Trials of a nanobody against a response regulatory domain-containing protein from Sphingobacteriaceae

Target: MTAAKSQKKIAIFDDDDDILAICEYVLSEDGWEVRTFLECDNVVETVEAFSPDVIIMDNWIPKIGGIEATRQLKASAYNQIPVIYFSANRDVKQLAEQAGAETFLAKPFDVELLKQLVNDTVARFG

Starting nanobody, numbered sequentially along the chain: QVQLQESGGGLVQAGGSLRLSCAASGRTFSIRAMGWFRKAPGKEREFVAAIFWSVDFIYYADSVKGRFAFSRDNAKNTVYLQMNSLKPEDTAVYYCVAGTRRGVGVFYEEGVDYWGQGTQVTVSS

Folding the sequences together gives this model.
């Protein structure tokens, strides 16, 4: 077993602070170090400072939106950190593809699916 | 300035069901989350279930998942806890709780702003 990397840090970008509280509680109980952010206009600096192993990015997060924020990450030195794109149930898969995110999760979401997806995303793309 | 009234507790045999109700009154417009905690003899109070009103999420403690169903009357500030397949270890005083702070919830006692008086649930074998 490799002990060289602890991949339990997650950054969550969403302007709904109740969604953030739910995600923080659920993922903290599952062993994650969670940081939450209400805006994404300095996303590269934020990711540099926290060094997450996985990112959840809401589509309609101020000020630049989730697509632009994800594209900035993928054009940066942090392009290897997987992004889970997070949106209400319209075309979240297509939005994730447009943003360059590795996976997606529709709102409203199942708590067990959230936990499973976060773990699977790090295992697959981390 | 929020008051919470629980009802529906009682004595039931293992495998049975009870439905708890909690009606909120007073400054109910300030409520962002409601939930349930329970206190069993010799144990600390523990989280049971919560709902955030703004996002319609319901979360359950692992010990009650699949057996308890939390619901809300949209026309009233009333929540319900349907408790099925009850076990003796579910015996506790059940407290309705409410939270009013953005982004806090009622997952921990520190997030709770208002507590009900509690209603006793006793599950006999």
């Amino acid at each position: 077993m490799t002990a060289a990397k602890s991949q339990k840090k997650i950054a969550i970008f969403d302007d709904d602070d109740d969604i953030l509280a739910i995600c923080e509680y659920v993922l903290s109980e599952d062993g994650w170090e969670v940081r939450t952010f209400l805006e994404c206009d300095n996303v590269v600096e934020t990711v540099e400072a926290f060094s997450p192993d996985v990112i959840i990015m809401d589509n309609w997060i101020p000020k630049i939106g989730g697509i632009e924020a994800t594209r900035q990450l993928k054009a940066s030195a942090y392009n290897q950190i997987p992004v889970i794109y997070f949106s209400a149930n319209r075309d979240v898969k297509q939005l994730a593809e447009q943003a360059g995110a590795e996976t997606f999760l529709a709102k409203p979401f199942d708590v067990e699916l959230l936990k499973q997806l976060v773990n699977d995303t790090v295992a697959r793309f981390g | 300035q929020v008051q919470l009234q629980e009802s529906g507790g009682g004595l039931v045999q293992a495998g049975g069901s009870l439905r708890l109700s909690c009606a909120a009154s007073g400054r109910t417009f300030s409520i962002r989350a409601m939930g349930w905690f329970r206190k069993a003899p010799g144990k600390e109070r523990e989280f049971v279930a919560a709902i955030f009103w703004s996002v319609d999420f319901i979360y359950y403690a692992d010990s009650v998942k699949g057996r308890f169903a939390f619901s809300r009357d949209n026309a009233k500030n009333t929540v319900y806890l349907q408790m099925n397949s009850l076990k003796p270890e579910d015996t506790a005083v059940y407290y309705c709780v409410a939270g009013t702070r953005r982004g806090v919830g009622v997952f921990y006692e520190e997030g709770v702003d208002y507590w009900g008086q509690g209603t006793q649930v006793t599950v006999s074998s």

Every structure and every effect on binding here is computed, not measured.

Trial 1 is F57I+Y59E+G103S. In the nanobody's CDR2, F57 rests on target I22 and F109, and Y59 on target Y25, V26 and V111. In CDR3, the G103 backbone hydrogen-bonds to target D18. Does the variant gain or lose affinity?

Prediction: It loses affinity, and the starting design remains the current lead. No reliable binding pose emerges. Glutamate may be a poor match for a hydrophobic patch, though the three swaps cannot be judged separately.

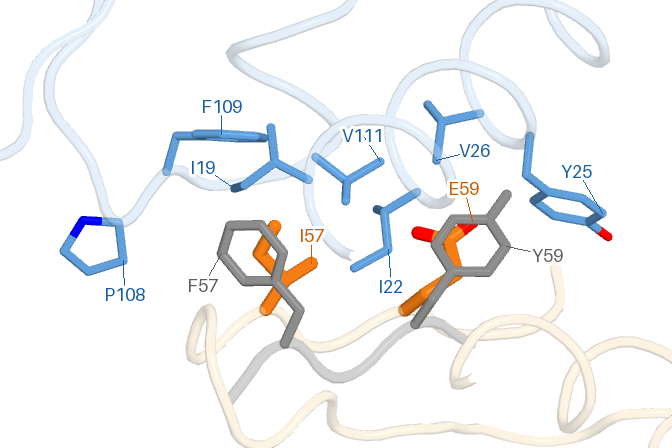
F57I+Y59E near target I22, Y25, V26 and F109, with old side chains gray, new ones orange and target residues blue. The close-ups each come from a single predicted structure, whose polar contacts are dashed; some don't hold up in repeat predictions, and the text doesn't count them.

Trial 2 is F57Y+F107L. F57 touches target I22 and F109, while F107 in CDR3 lies against target I22 and Y25. Would these swaps tighten or loosen the grip?

Prediction: Loosen it greatly, leaving the placement uncertain. Tyrosine brings a hydroxyl to a nonpolar spot and leucine gives up a flat ring, and either could be costly.

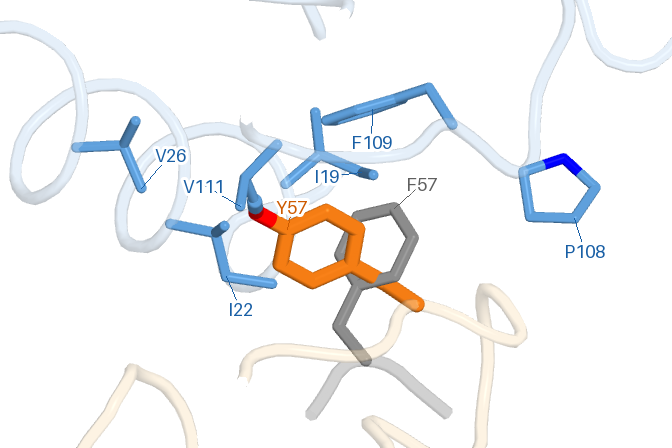
F57Y beside target I22 and F109.

Trial 3 is F57L+Y59I+R102H. The rings at 57 and 59 cover target I22, Y25, V26, F109 and V111, and R102 in CDR3 forms a salt bridge with target D17. Is this variant a stronger binder?

Prediction: Yes, far stronger, and it becomes the current lead. L57 keeps the contacts with target I22 and F109, I59 settles against target I22 and Y25, and H102 touches and hydrogen-bonds to target D17. Smaller, branched side chains may fit the helix face better than two rings, but no swap is tested alone.

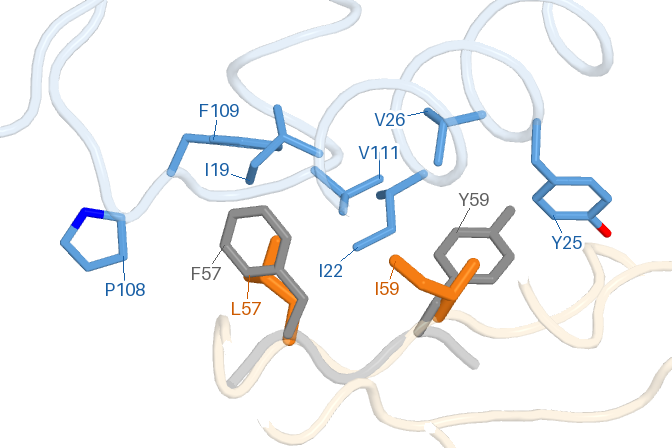
Y59I+F57L among target I22, Y25, V26 and F109.

Trial 4 is A33D+H102R. A33 in CDR1 has no lasting contact with the target, and H102 hydrogen-bonds to target D17. Does affinity rise or fall relative to the current lead?

Prediction: It rises, and both swaps are carried forward into a new current lead. R102 restores the salt bridge with target D17, plausibly a better pairing than a mostly neutral histidine offers. D33 makes no consistent contact, so its share in the gain is unknown.

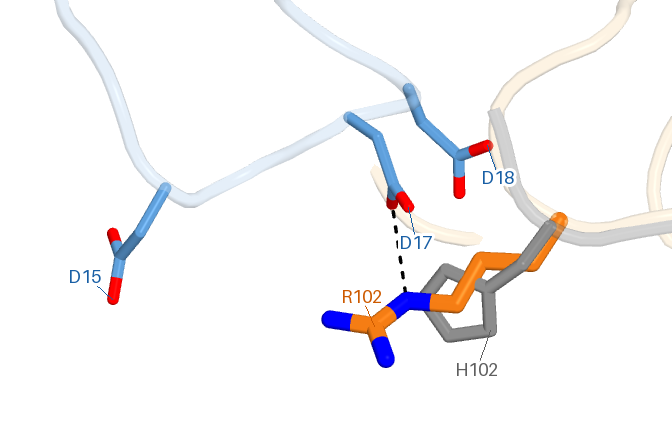
H102R near target D15, D17 and D18.

Trial 5 is F52Y+S54N+Y108V. In CDR2, F52 leans on target I22 and S54 hydrogen-bonds to target D18, while Y108 in CDR3 only grazes target Y25. Would the grip tighten or loosen?

Prediction: It loosens sharply, with no dependable pose. The added hydroxyl at 52 or the longer side chain at 54 may crowd the helix, and Y108 could matter to the shape of its own loop.

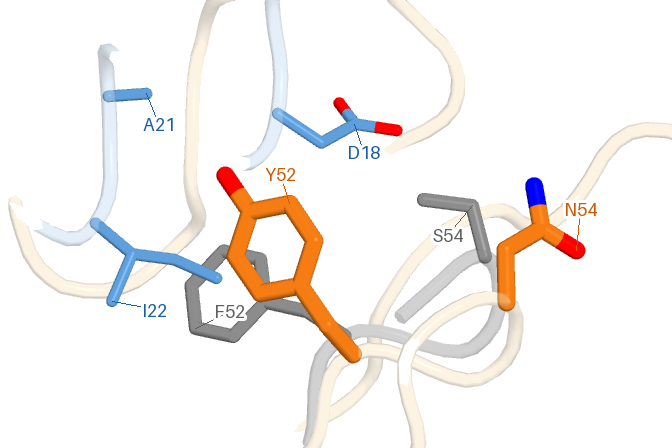
F52Y+S54N beside target D18, A21 and I22.

Trial 6 is L57F+I59Y. L57 sits against target I22 and F109, and I59 now reaches target I22, Y25 and V26. Does this make a stronger binder?

Prediction: No, a much weaker one, which cannot be placed with confidence. This variant reverses only the two CDR2 changes, supporting the idea that leucine and isoleucine, as a pair, suit the patch better than the original rings.

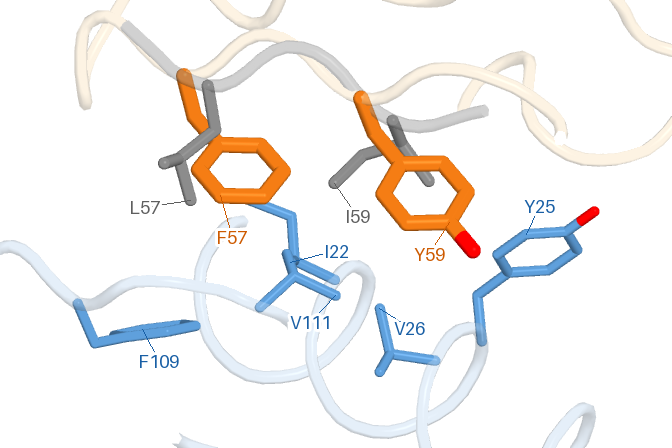
I59Y+L57F near target I22, Y25, V26 and F109.

Trial 7 is L57F+I59Y+G103P. L57 and I59 cover target I22, Y25, V26 and F109, and the G103 backbone bonds to target D18. Is affinity gained or lost against the current lead?

Prediction: It is lost, though by less than in trial 6. F57 meets target I22 and V111, and Y59 meets target Y25, V26 and V111. P103, which has no backbone NH, loses the hydrogen bond and just brushes target A21. Elsewhere, nanobody R32 gains a salt bridge to target D17, R102 gains one to target D18, F52 touches D18, and K65 is no longer near the like charge of target K115. Proline alone distinguishes this variant from trial 6, and may soften the loss by stiffening CDR3.

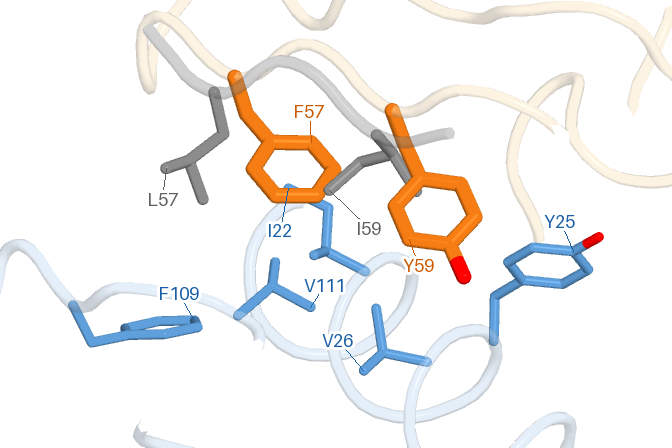
I59Y+L57F beside target I22, Y25, V26 and V111.

Trial 8 is L57R+G103S+F107Y. L57 contacts target I22 and F109, G103 bonds to target D18, and F107 now spans target A21, I22 and Y25. Would these swaps strengthen or weaken the hold?

Prediction: Weaken it greatly, and no clear pose is found. All three add polarity, and a charge at the hydrophobic position 57 is one likely cost.

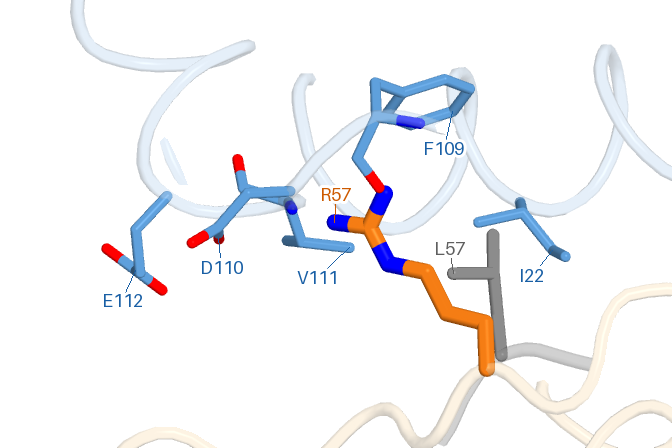
L57R, laid onto the earlier design's pose, near target I22, F109 and E112.

Trial 9 is R32A+S54L. R32 in CDR1 forms a salt bridge with target D18, and S54 hydrogen-bonds to the same residue. Is the variant a stronger binder?

Prediction: No, it is far weaker, with an uncertain placement. Neither new side chain can bond to a carboxylate, so target D18 probably loses polar partners while gaining a bulky, greasy neighbor.

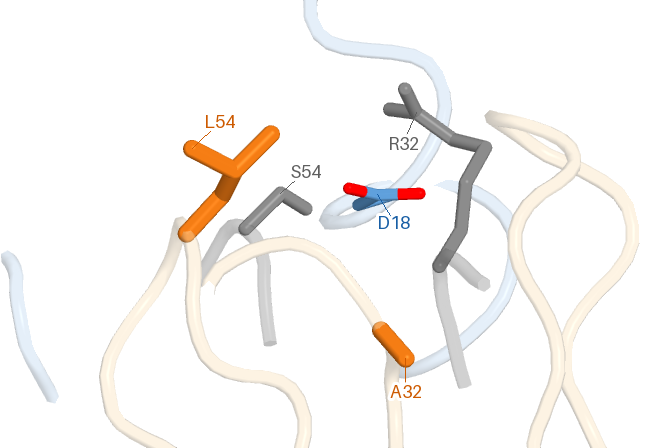
S54L+R32A around target D18.

Trial 10 is R32H+Y108I. R32 pairs with target D18, and Y108 lightly touches target Y25. Does the variant gain or lose affinity?

Prediction: It loses a great deal and has no trustworthy pose. Histidine is shorter than arginine and usually uncharged, so it probably cannot keep the salt bridge. The slight target contact of Y108 explains little.

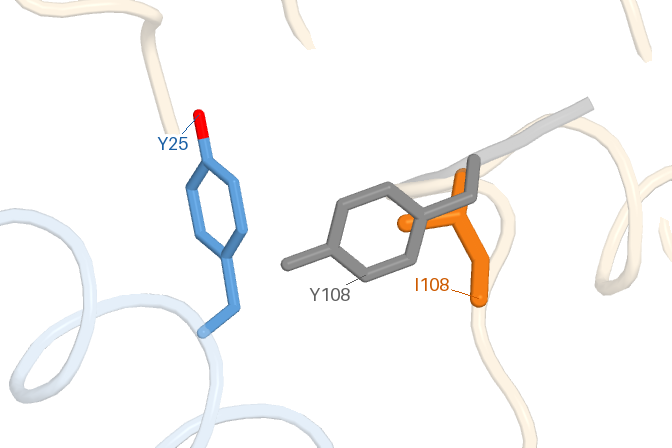
Y108I, laid onto the earlier design's pose, beside target Y25.

Trial 11 is I59Y+G103P+F107G. I59 lies on target I22, Y25 and V26, G103 bonds to target D18, and F107 covers target A21, I22 and Y25. Would the grip become tighter or looser?

Prediction: Much looser, and no convincing pose appears. Glycine removes the whole side chain at 107, likely leaving a gap over the helix, and the other swaps may contribute.

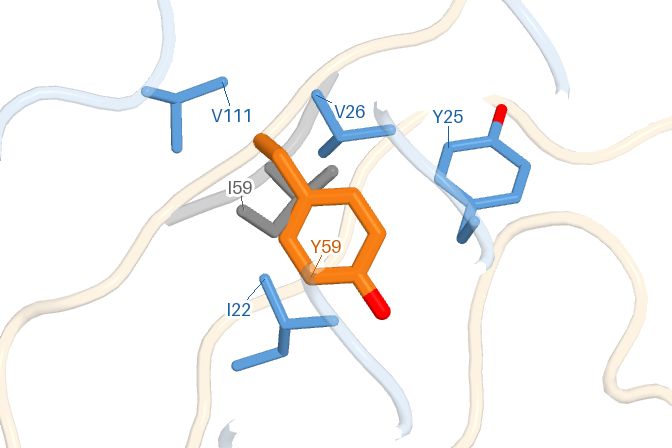
I59Y, laid onto the earlier design's pose, near target I22, Y25, V26 and V111.

Trial 12 is F52Y+F107I. Both nanobody phenylalanines press on target I22, and F107 also reaches target A21 and Y25. Does the variant bind more strongly?

Prediction: No, far more weakly, without a reliable pose. Isoleucine is hydrophobic but may lack the ring's breadth, and the hydroxyl at 52 is again a suspect.

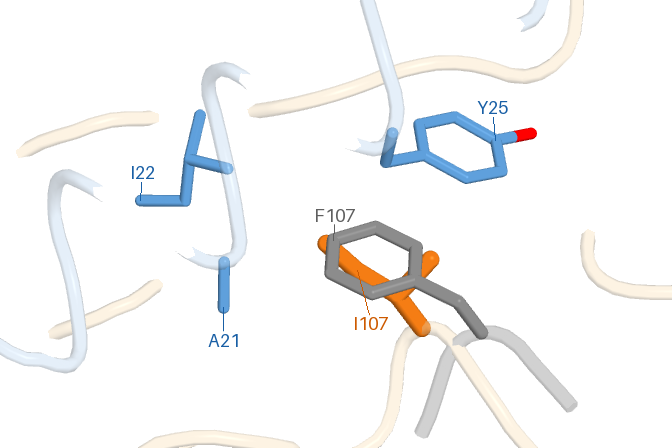
F107I beside target A21, I22 and Y25.

Trial 13 is R32W+S54A. Both original side chains make polar bonds to target D18. Does affinity go up or down?

Prediction: Down, though less steeply than in trial 9. W32 finds no stable contact and A54 only skims target D18. Nanobody R102 gains a salt bridge to D18 while losing its close packing against target D17. That substitute bridge, or alanine's small size, may limit the damage.

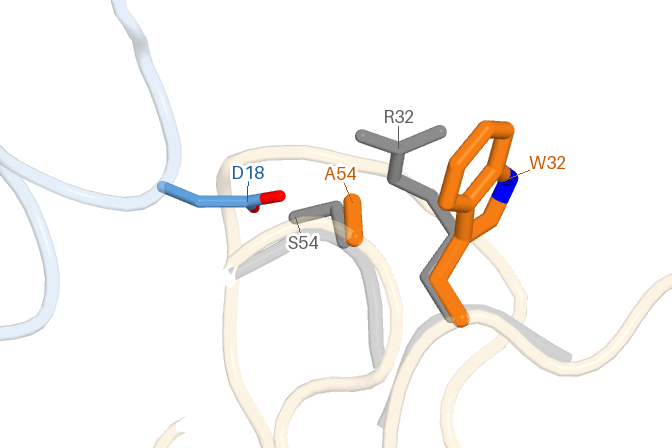
S54A+R32W around target D18.

Trial 14 is R102H+F107G. R102 lies against target D17 and forms a salt bridge with it, while F107 rests on target A21, I22 and Y25. Would these swaps tighten or loosen the grip?

Prediction: Loosen it severely, leaving the pose unresolved. H102 was part of the improved design in trial 3, so the missing ring is the likelier main cause.

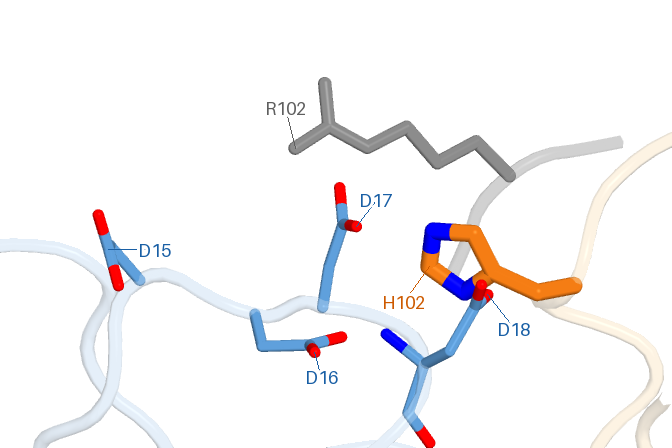
R102H, laid onto the earlier design's pose, near target D17 and D18.

Trial 15 is I59R+F107L. Both original residues touch target I22 and Y25, with I59 extending to target V26 and F107 to target A21. Is this a stronger binder?

Prediction: No, it is much weaker and cannot be positioned reliably. Like glutamate in trial 1, arginine puts a charge on a nonpolar surface, and leucine may cover less of the helix than phenylalanine.

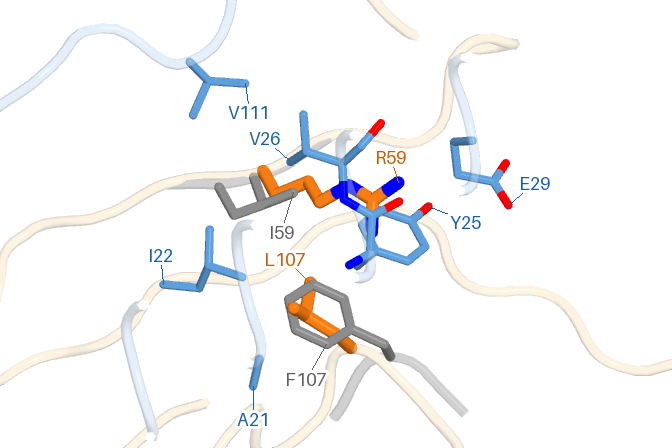
I59R+F107L, laid onto the earlier design's pose, near target I22, Y25, V26 and E29.

Trial 16 is L57R+F107H. L57 nestles against target I22 and F109, and F107 against target A21, I22 and Y25. Does the variant gain or lose affinity?

Prediction: It loses heavily, with no well-defined pose. Histidine keeps a ring, but a smaller and more polar one, so both swaps probably erode the hydrophobic contact around target I22.

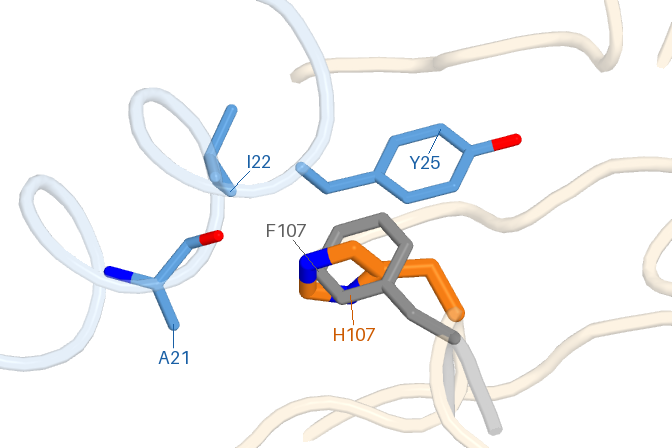
F107H, laid onto the earlier design's pose, beside target A21, I22 and Y25.

Trial 17 is F52I+F107Y. F52 contacts target I22, and F107 contacts target A21, I22 and Y25. Would the hold strengthen or weaken?

Prediction: It weakens greatly, and the placement is uncertain. Isoleucine may not fill the space at 52, or the hydroxyl may not be accommodated at 107.

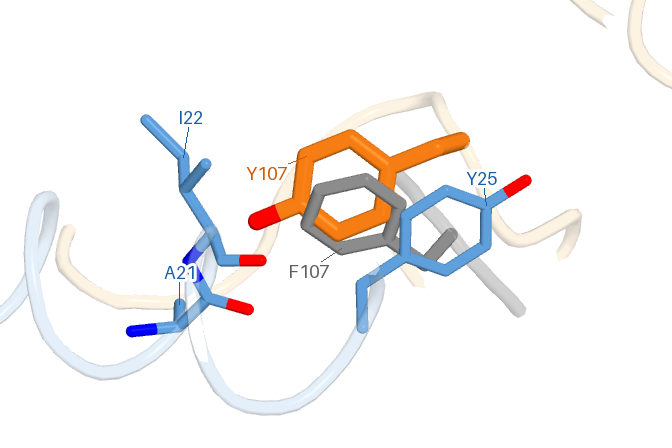
F107Y beside target A21, I22 and Y25.

The best design overall is the one from trial 4, which differs from the start by A33D+F57L+Y59I. It is predicted to bind far better than the start, with moderate confidence in the modelled interface.

Final nanobody: QVQLQESGGGLVQAGGSLRLSCAASGRTFSIRDMGWFRKAPGKEREFVAAIFWSVDLIIYADSVKGRFAFSRDNAKNTVYLQMNSLKPEDTAVYYCVAGTRRGVGVFYEEGVDYWGQGTQVTVSS

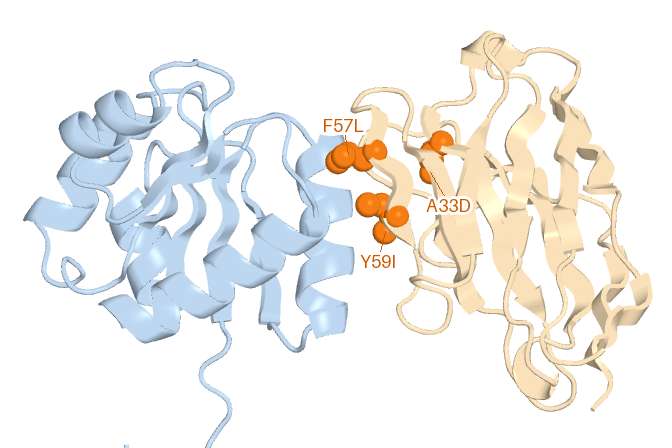
The whole final complex, with the target pale blue, the nanobody pale orange and side chains that differ from the start as orange spheres.

The predictions favor a closely fitted hydrophobic cover over target I22 and its neighbors A21, Y25, V26 and F109. On the nanobody, that means leucine at 57 and isoleucine at 59, alongside phenylalanines at 52 and 107. V55 on target I19 and framework F47 on target Y25 extend the cover, though neither was varied.

At the acidic edge, the predictions favor positive charges and a small hydrogen-bond donor: nanobody R102 for target D17, and R32 and S54 for target D18. The G103 backbone also bonds to D18, although proline helped in the design with rings at 57 and 59. Framework K65, left untested, pairs with target E112 while sitting near the like charge of target K115.

The predictions argue against charges at nanobody positions 57 and 59, restoring both rings there, removing the partners of target D18, and replacing F52 or F107, even with tyrosine. Because every trial combined swaps, the evidence for any single position is less firm than the overall pattern.